# Shaping a minibinder against a fibronectin type III domain-containing protein

The starting design is a helical minibinder of 77 residues that rests its third and fourth helices against the target, a fibronectin type III domain-containing protein from unclassified Bacteroidota. Every structure and binding outcome here is computed, and none is measured.

Target sequence (possibly one domain of the protein): MSRFSLLRLTATLSLVTLLFFGASACDSSGNDEDTTPPSAPSALAGASEDGTVALEWSAPSDGDLDGYRVYRSTSSFSDAGAATRASGDGLVSGESYSDDEASNGTTYYYRVAAVDEAGNESDLSGEIQKTPFPDPPNNP

Starting design: QFFKNFAKEMREYISKYSKNRRLLYRIIRRYLKKDGIKSSKIREIFDWFVSNKDIVLSDDDELFFEFMEKFKKWLQQ

Predicted starting complex, target first:
């Protein structure tokens, strides 16, 4: 028995052990964190303001959110594809958003989705309906 | 209380008389004077409510509540 044969036998045993543990690690590392979307935001509420709808919501209990997307339409909607992303290309980093692009007298429907650090988007929040209107005249 | 009664009355007047602006103004002006609203504010109140009549007459109770809260804040300035 040469020392060369003992060294190769030890290396082979380590490789087999790594393959068994590697398979277990792949199974435990892969499927829950990277592919599972966060929970939907809750308690979406809004205030109708002059040319503006001010929104706020409660964060889901999930950790490690990257931010939120705010969806808007002039019709009630269930899916993000039926709406415009009022928040634009970026994410909203807090639990509030001011839609300053709203037209007074137009009724808008809003829903919000959470986005995690892996880029998974939640289901949409409940819908709210808001109609911005002008402030009263104020003549100093 | 005044603001709840005022909200109800304005809604009724605007609903009933929206097509006769002159008559509507006389009705609203008499109501506002009776409740001690300053004459300098009466035209502004009328114009603001009539210009937003679609909100005042809407079935969206939360929207109408927001509208009335903004009016209340403005009136108390």

The binder's W48, I55, L63, F67 and W74 lie along a target loop running from T131 to P137. The binder's E62 and E66 form salt bridges with target K130, and its K70 forms one with target D135. E66 also hydrogen-bonds to target S48, on a strand.

## Round 1: L63->R

Which way does affinity for the target move with L63->R?

Prediction: Sharply downward. The binder's L63, in helix 4, packs against target T131 and F133, whereas the arginine variant cannot be placed with confidence. A long, charged side chain probably suits this largely nonpolar patch poorly.

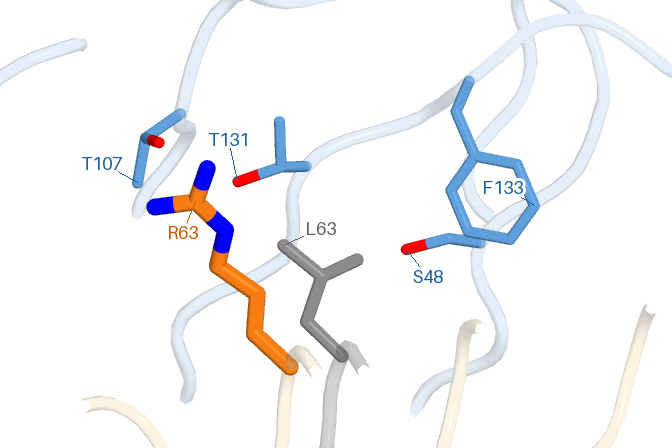
L63->R near target T131 and F133, with the old side chain gray, the new one orange and target residues blue. The close-ups each come from a single predicted structure, whose polar contacts are dashed; the text counts only contacts that most of the models share.

## Round 2: E62->D + W74->F + Q77->H

Does E62->D + W74->F + Q77->H reduce the binder's affinity?

Prediction: Yes, it reduces it, and the pose becomes uncertain. In helix 4, E62 pairs with target K130, while W74 packs on target P136 and hydrogen-bonds to the P137 backbone. The terminal Q77 only grazes target N138. Aspartate has less reach and phenylalanine lacks a ring NH, but the blame cannot be divided.

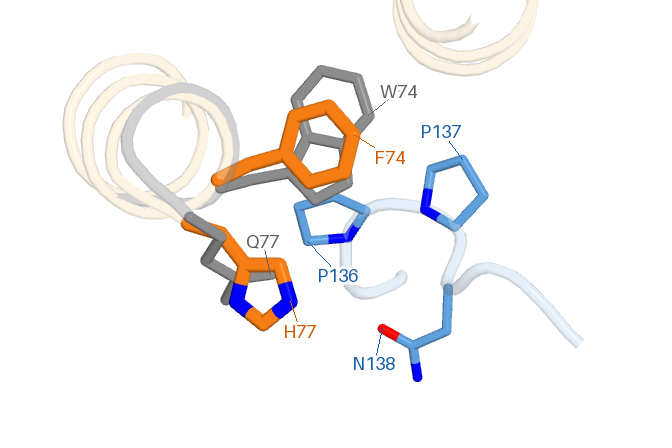
W74->F and Q77->H beside target P136, P137 and N138.

## Round 3: E66->V

Does E66->V improve or worsen binding?

Prediction: It worsens it greatly. From helix 4, E66 packs against target A47, S48 and F133, hydrogen-bonds to the S48 side chain and backbone, and pairs with K130. Valine's side chain can make none of these polar links, which may explain why no reliable pose emerges.

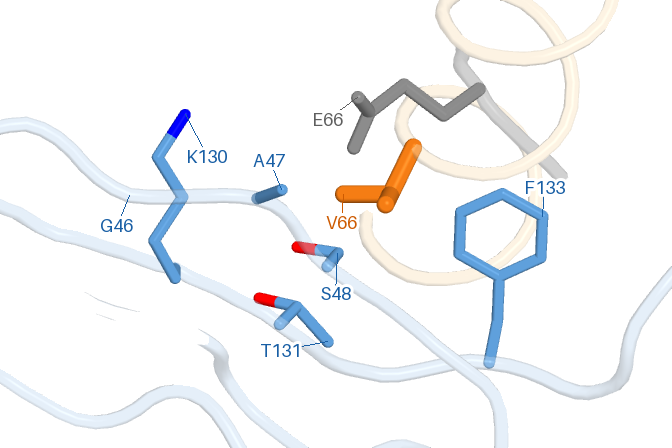
E66->V among target A47, S48, K130 and F133.

## Round 4: E44->N

After E44->N, does the binder attach better than before?

Prediction: Yes, it attaches better. E44, in helix 3, hardly reaches target P137 and N139. Asparagine packs on P137 and hydrogen-bonds to the N139 backbone, suggesting that a neutral residue settles more easily against this proline-rich tail. N44 is carried forward.

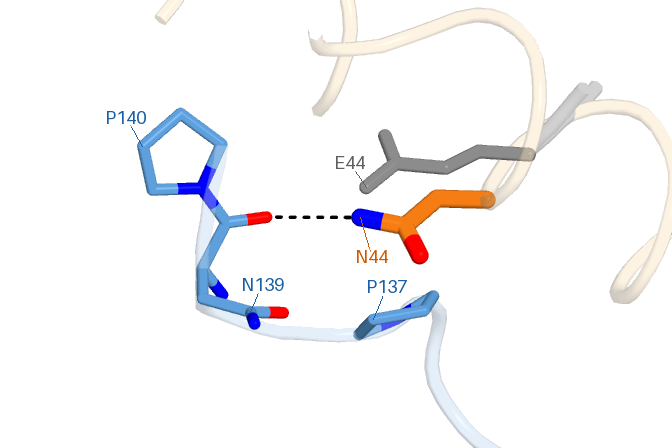
E44->N beside target P137, N139 and P140.

## Round 5: E66->I

Does E66->I give the target a stronger partner than the best design so far?

Prediction: No, a much weaker one, with no dependable pose. Isoleucine is larger than valine but equally unable to replace glutamate's bonds to target S48 and K130. Extra nonpolar bulk appears to be no substitute.

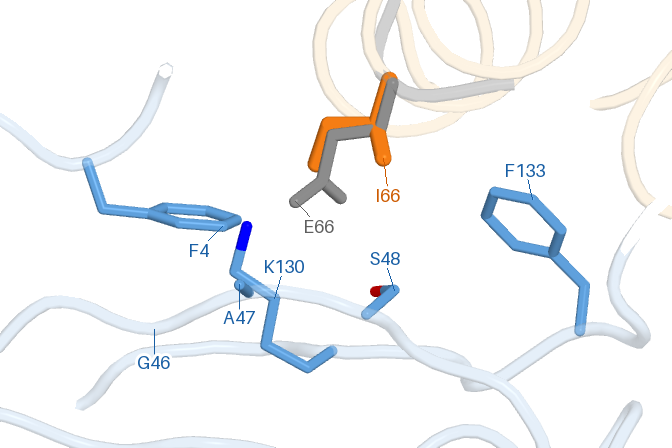
E66->I, laid onto the earlier design's pose, near target S48, K130 and F133.

## Round 6: I27->L + K70->R

How would you characterise the binding outcome of I27->L + K70->R?

Prediction: Improved binding. In helix 4, K70 packs on target F133 and P136 and pairs with D135. Arginine keeps these contacts, adds packing on D135, and hydrogen-bonds to the backbones of target S48 and F133. Its broad guanidinium group is the likely source of the gain, though not a proven one, since position 27 in helix 2 also changes. Neither residue there steadily touches the target. Both substitutions are kept.

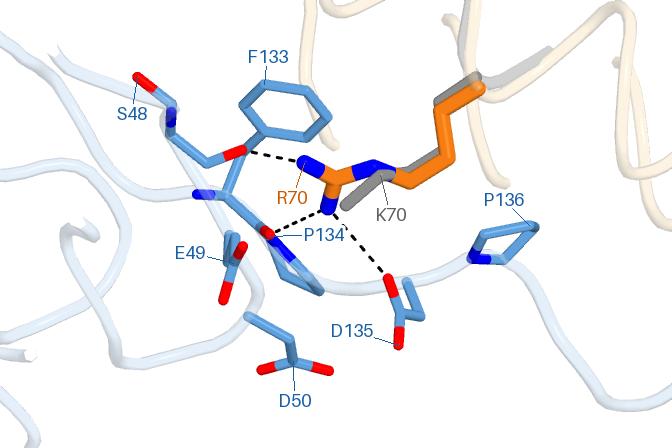
K70->R among target S48, F133, D135 and P136.

## Round 7: E66->Q + R70->E

In which direction does affinity move with E66->Q + R70->E?

Prediction: Steeply downward, and the binder's placement is unclear. Glutamine removes the charge that pairs with target K130, while glutamate at 70 replaces the partner of target D135 with a like charge. Either could contribute.

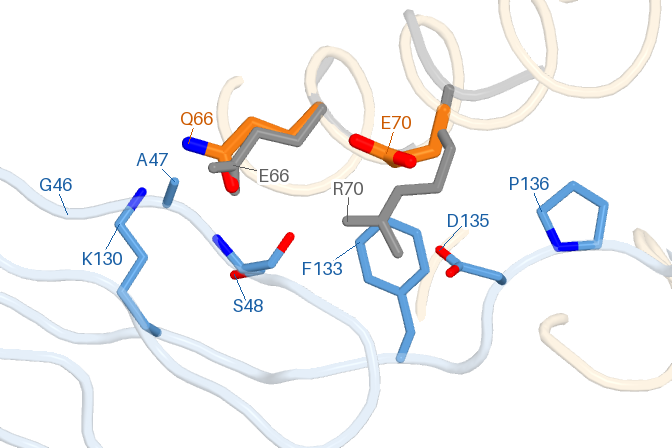
E66->Q and R70->E, laid onto the earlier design's pose, near target S48, K130 and D135.

## Round 8: I55->E + Q77->M

Does I55->E + Q77->M lower affinity for the target?

Prediction: Yes, substantially, leaving no trustworthy pose. I55, in helix 3, packs on target F133, whereas Q77 has no lasting contact. A carboxylate against the aromatic ring is the likelier problem, although it is not tested alone.

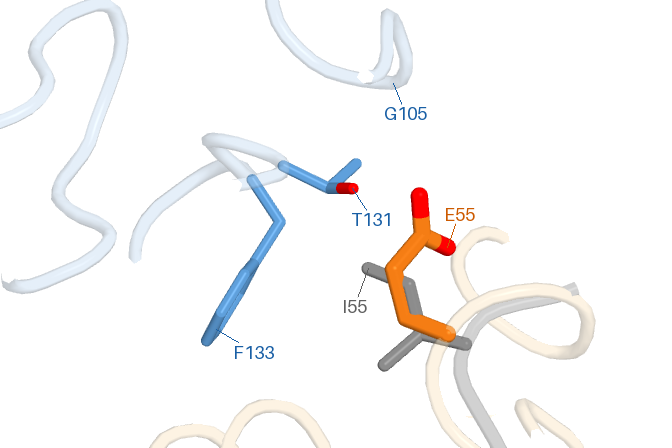
I55->E near target T131 and F133.

## Round 9: S15->K + W48->Y + F71->V

Is binding improved or worsened by S15->K + W48->Y + F71->V?

Prediction: Improved. The binder's W48, in helix 3, packs on target F133, D135 and P136 and hydrogen-bonds to the P134 backbone. Tyrosine, also an aromatic donor, keeps all but the F133 contact. Positions 15 (helix 1) and 71 (helix 4) make no steady target contact before or after. The contacts do not explain the gain, and all three substitutions go forward together.

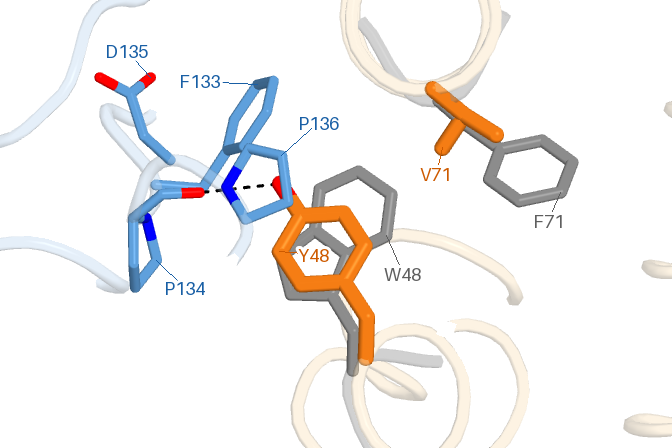
W48->Y and F71->V, shown with target F133, P134, D135 and P136.

## Round 10: N44->L

With N44->L, does the binder hold the target better?

Prediction: Yes, it holds better. By this stage N44 packs on target P140 and hydrogen-bonds to the N139 backbone. Leucine gives up the bond but keeps the packing, so a nonpolar fit against proline may matter more here. L44 is retained.

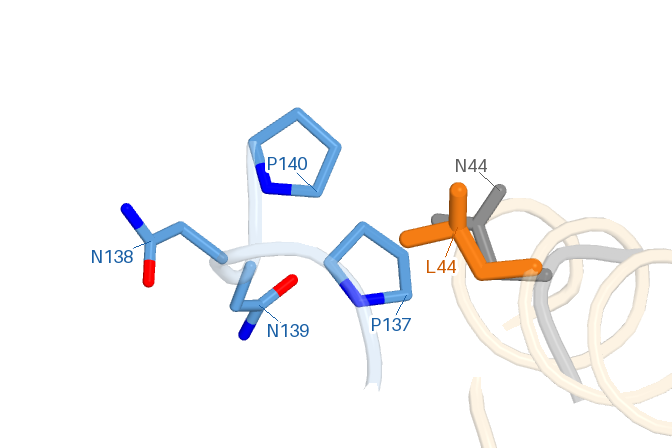
N44->L beside target P137, N139 and P140.

## Round 11: R70->Y

Does R70->Y make a stronger partner than the best design so far?

Prediction: No, a far weaker one, whose pose is unresolved. Tyrosine cannot form a salt bridge with target D135, and its rigid ring is unlikely to reproduce arginine's bonds to the target's S48 and F133 backbones.

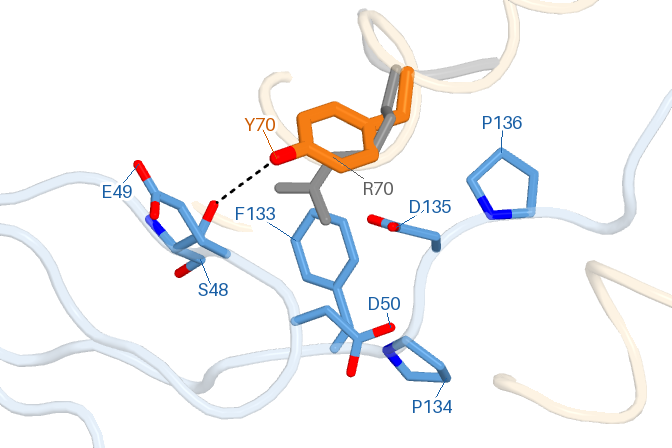
R70->Y among target S48, F133, D135 and P136.

## Round 12: E66->D

What is the binding outcome of E66->D?

Prediction: Severely impaired binding. Aspartate still pairs with target K130 and packs on F133, but loses the hydrogen bonds and packing with target S48. Charge alone seems insufficient, and glutamate's extra carbon probably supplies the reach to that strand.

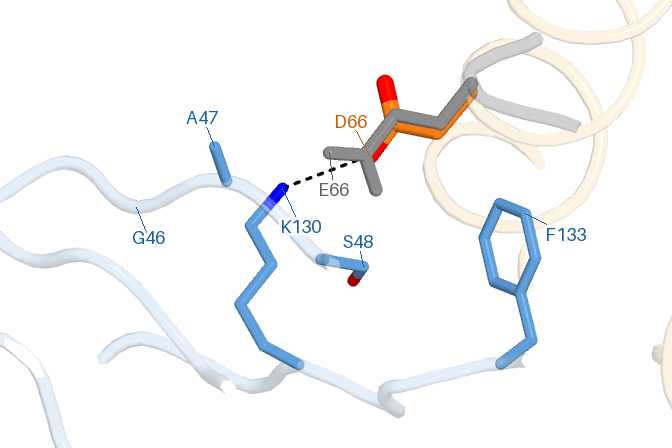
E66->D near target S48, K130 and F133.

## Round 13: E66->Y + R70->Y

Where does affinity go with E66->Y + R70->Y?

Prediction: Far downward, with no convincing pose. Bulky neutral rings replace the partners of target K130 and D135, both of which also bond to target S48. R70->Y is already costly alone, so this round says little about tyrosine at 66.

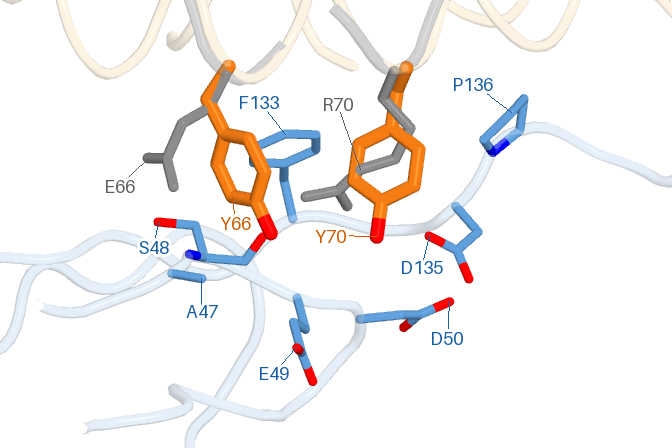
E66->Y and R70->Y, laid onto the earlier design's pose, near target S48, F133 and D135.

## Round 14: E66->R + F67->M

Does E66->R + F67->M reduce affinity?

Prediction: Yes, heavily, and the complex cannot be modelled reliably. Arginine would bring a positive charge toward target K130, while methionine removes a helix 4 ring that packs on target F133. Their separate effects are unknown.

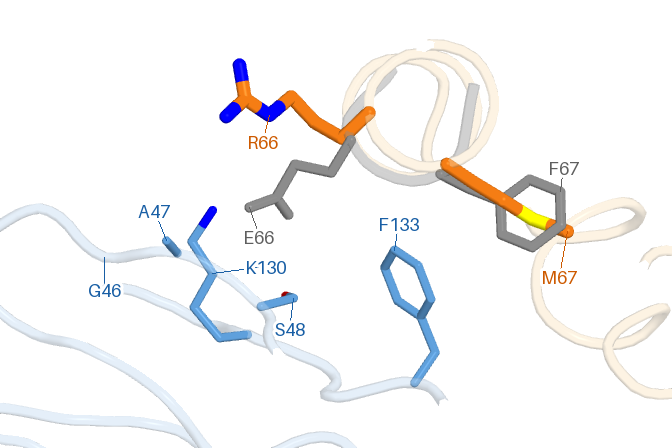
E66->R and F67->M, laid onto the earlier design's pose, near target S48, K130 and F133.

## Round 15: E66->Q + F67->Y + R70->K

Does E66->Q + F67->Y + R70->K help or harm binding?

Prediction: It harms it considerably. All three new residues still pack on target F133. Q66 keeps the bond to the target's S48 backbone but loses the S48 side chain and the K130 salt bridge. K70 pairs with target D135 but lacks arginine's backbone bonds. Elsewhere, the binder's Y48 gains packing on target P137, while its D60 loses a hydrogen bond to target Q129. The thinner polar network plausibly explains the decline.

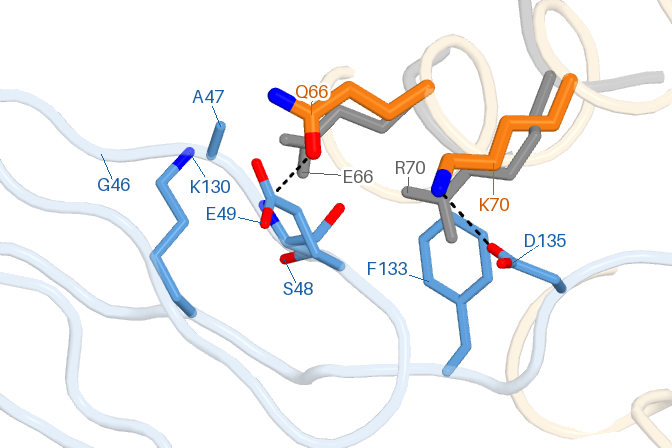
E66->Q and R70->K among target S48, K130, F133 and D135.

## Round 16: E66->G

After E66->G, does the binder attach more firmly?

Prediction: No, much less firmly. Glycine loses target S48 and K130 and only brushes F133. The binder's D60 also lets go of target Q129, and its W74 stops packing on target P137. Removing the side chain seems to loosen the wider interface, and glycine may also weaken the helix.

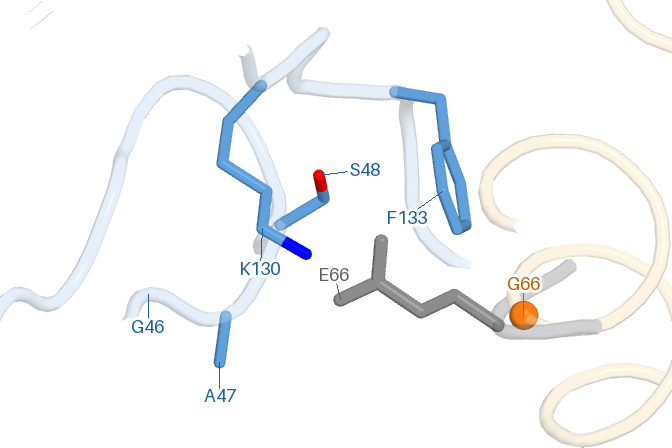
E66->G near target S48, K130 and F133.

## Round 17: Y48->L

Does Y48->L offer the target a stronger partner than the best design so far?

Prediction: No, a far weaker one, without a settled pose. Leucine has no ring to lay against target D135 and P136 and no side-chain donor for the P134 backbone. Tryptophan and tyrosine offer both, so either feature may matter.

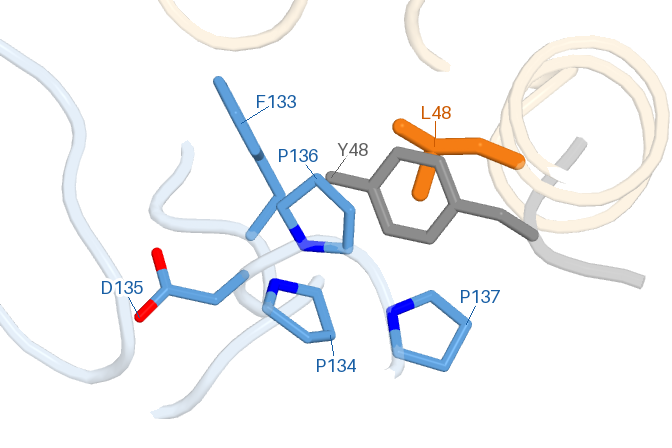
Y48->L beside target P134, D135 and P136.

## Round 18: L44->I + E66->D + R70->Q

How would you describe binding after L44->I + E66->D + R70->Q?

Prediction: Strongly impaired. I44 packs on target P137 as well as P140, but D66 keeps only the K130 salt bridge. Q70 still packs on target F133 and P136, yet trades the D135 salt bridge for a hydrogen bond and loses the backbone bonds. The binder's W74 also loses its packing on target P137. E66->D alone causes a large drop, so isoleucine at 44 cannot be judged.

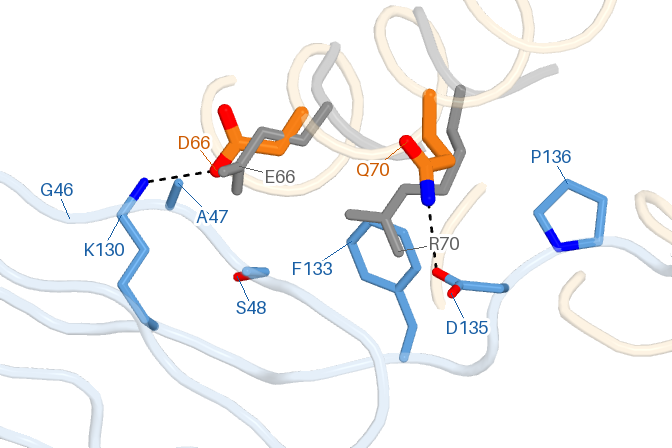
E66->D and R70->Q among target S48, K130, F133 and D135.

## The final design

The best design overall comes from round 10 and carries S15->K + I27->L + E44->L + W48->Y + K70->R + F71->V relative to the start. It is predicted to bind far better than the starting design, with a confidently modelled interface.

Final design: QFFKNFAKEMREYIKKYSKNRRLLYRLIRRYLKKDGIKSSKIRLIFDYFVSNKDIVLSDDDELFFEFMERVKKWLQQ

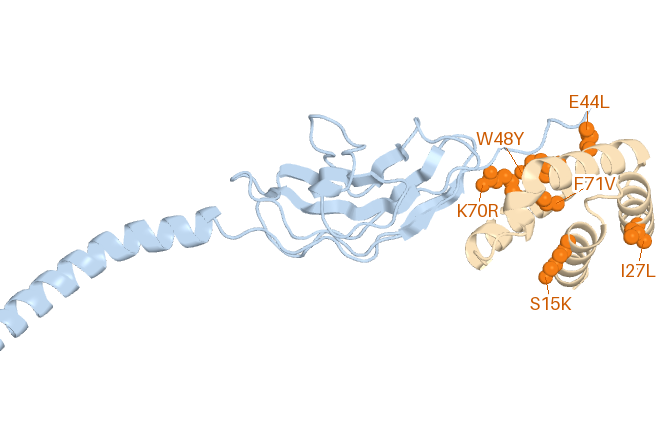
The whole final complex, with the target pale blue, the binder pale orange and side chains that differ from the start as orange spheres.

## What this target wants from a binder

The predictions favor nonpolar packing around target F133, supplied by the binder's I55, L63 and F67. Along the target's proline-rich tail, they favor leucine at binder position 44 and aromatic hydrogen-bond donors at 48 (tyrosine or tryptophan) and 74 (tryptophan). The evidence for 55, 67 and 74 comes only from combined substitutions.

Among polar residues, they favor glutamate at 66, which has both the charge for target K130 and the reach for target S48. Arginine is preferred at 70, where it ties target D135 to the S48 and F133 backbones. The binder's E62 and D60 add links to target K130 and Q129, though neither is tested alone.

The predictions argue against charges in the nonpolar patch around F133, leucine at 48, loss of the positive charge at 70, and every replacement tried for E66, even aspartate.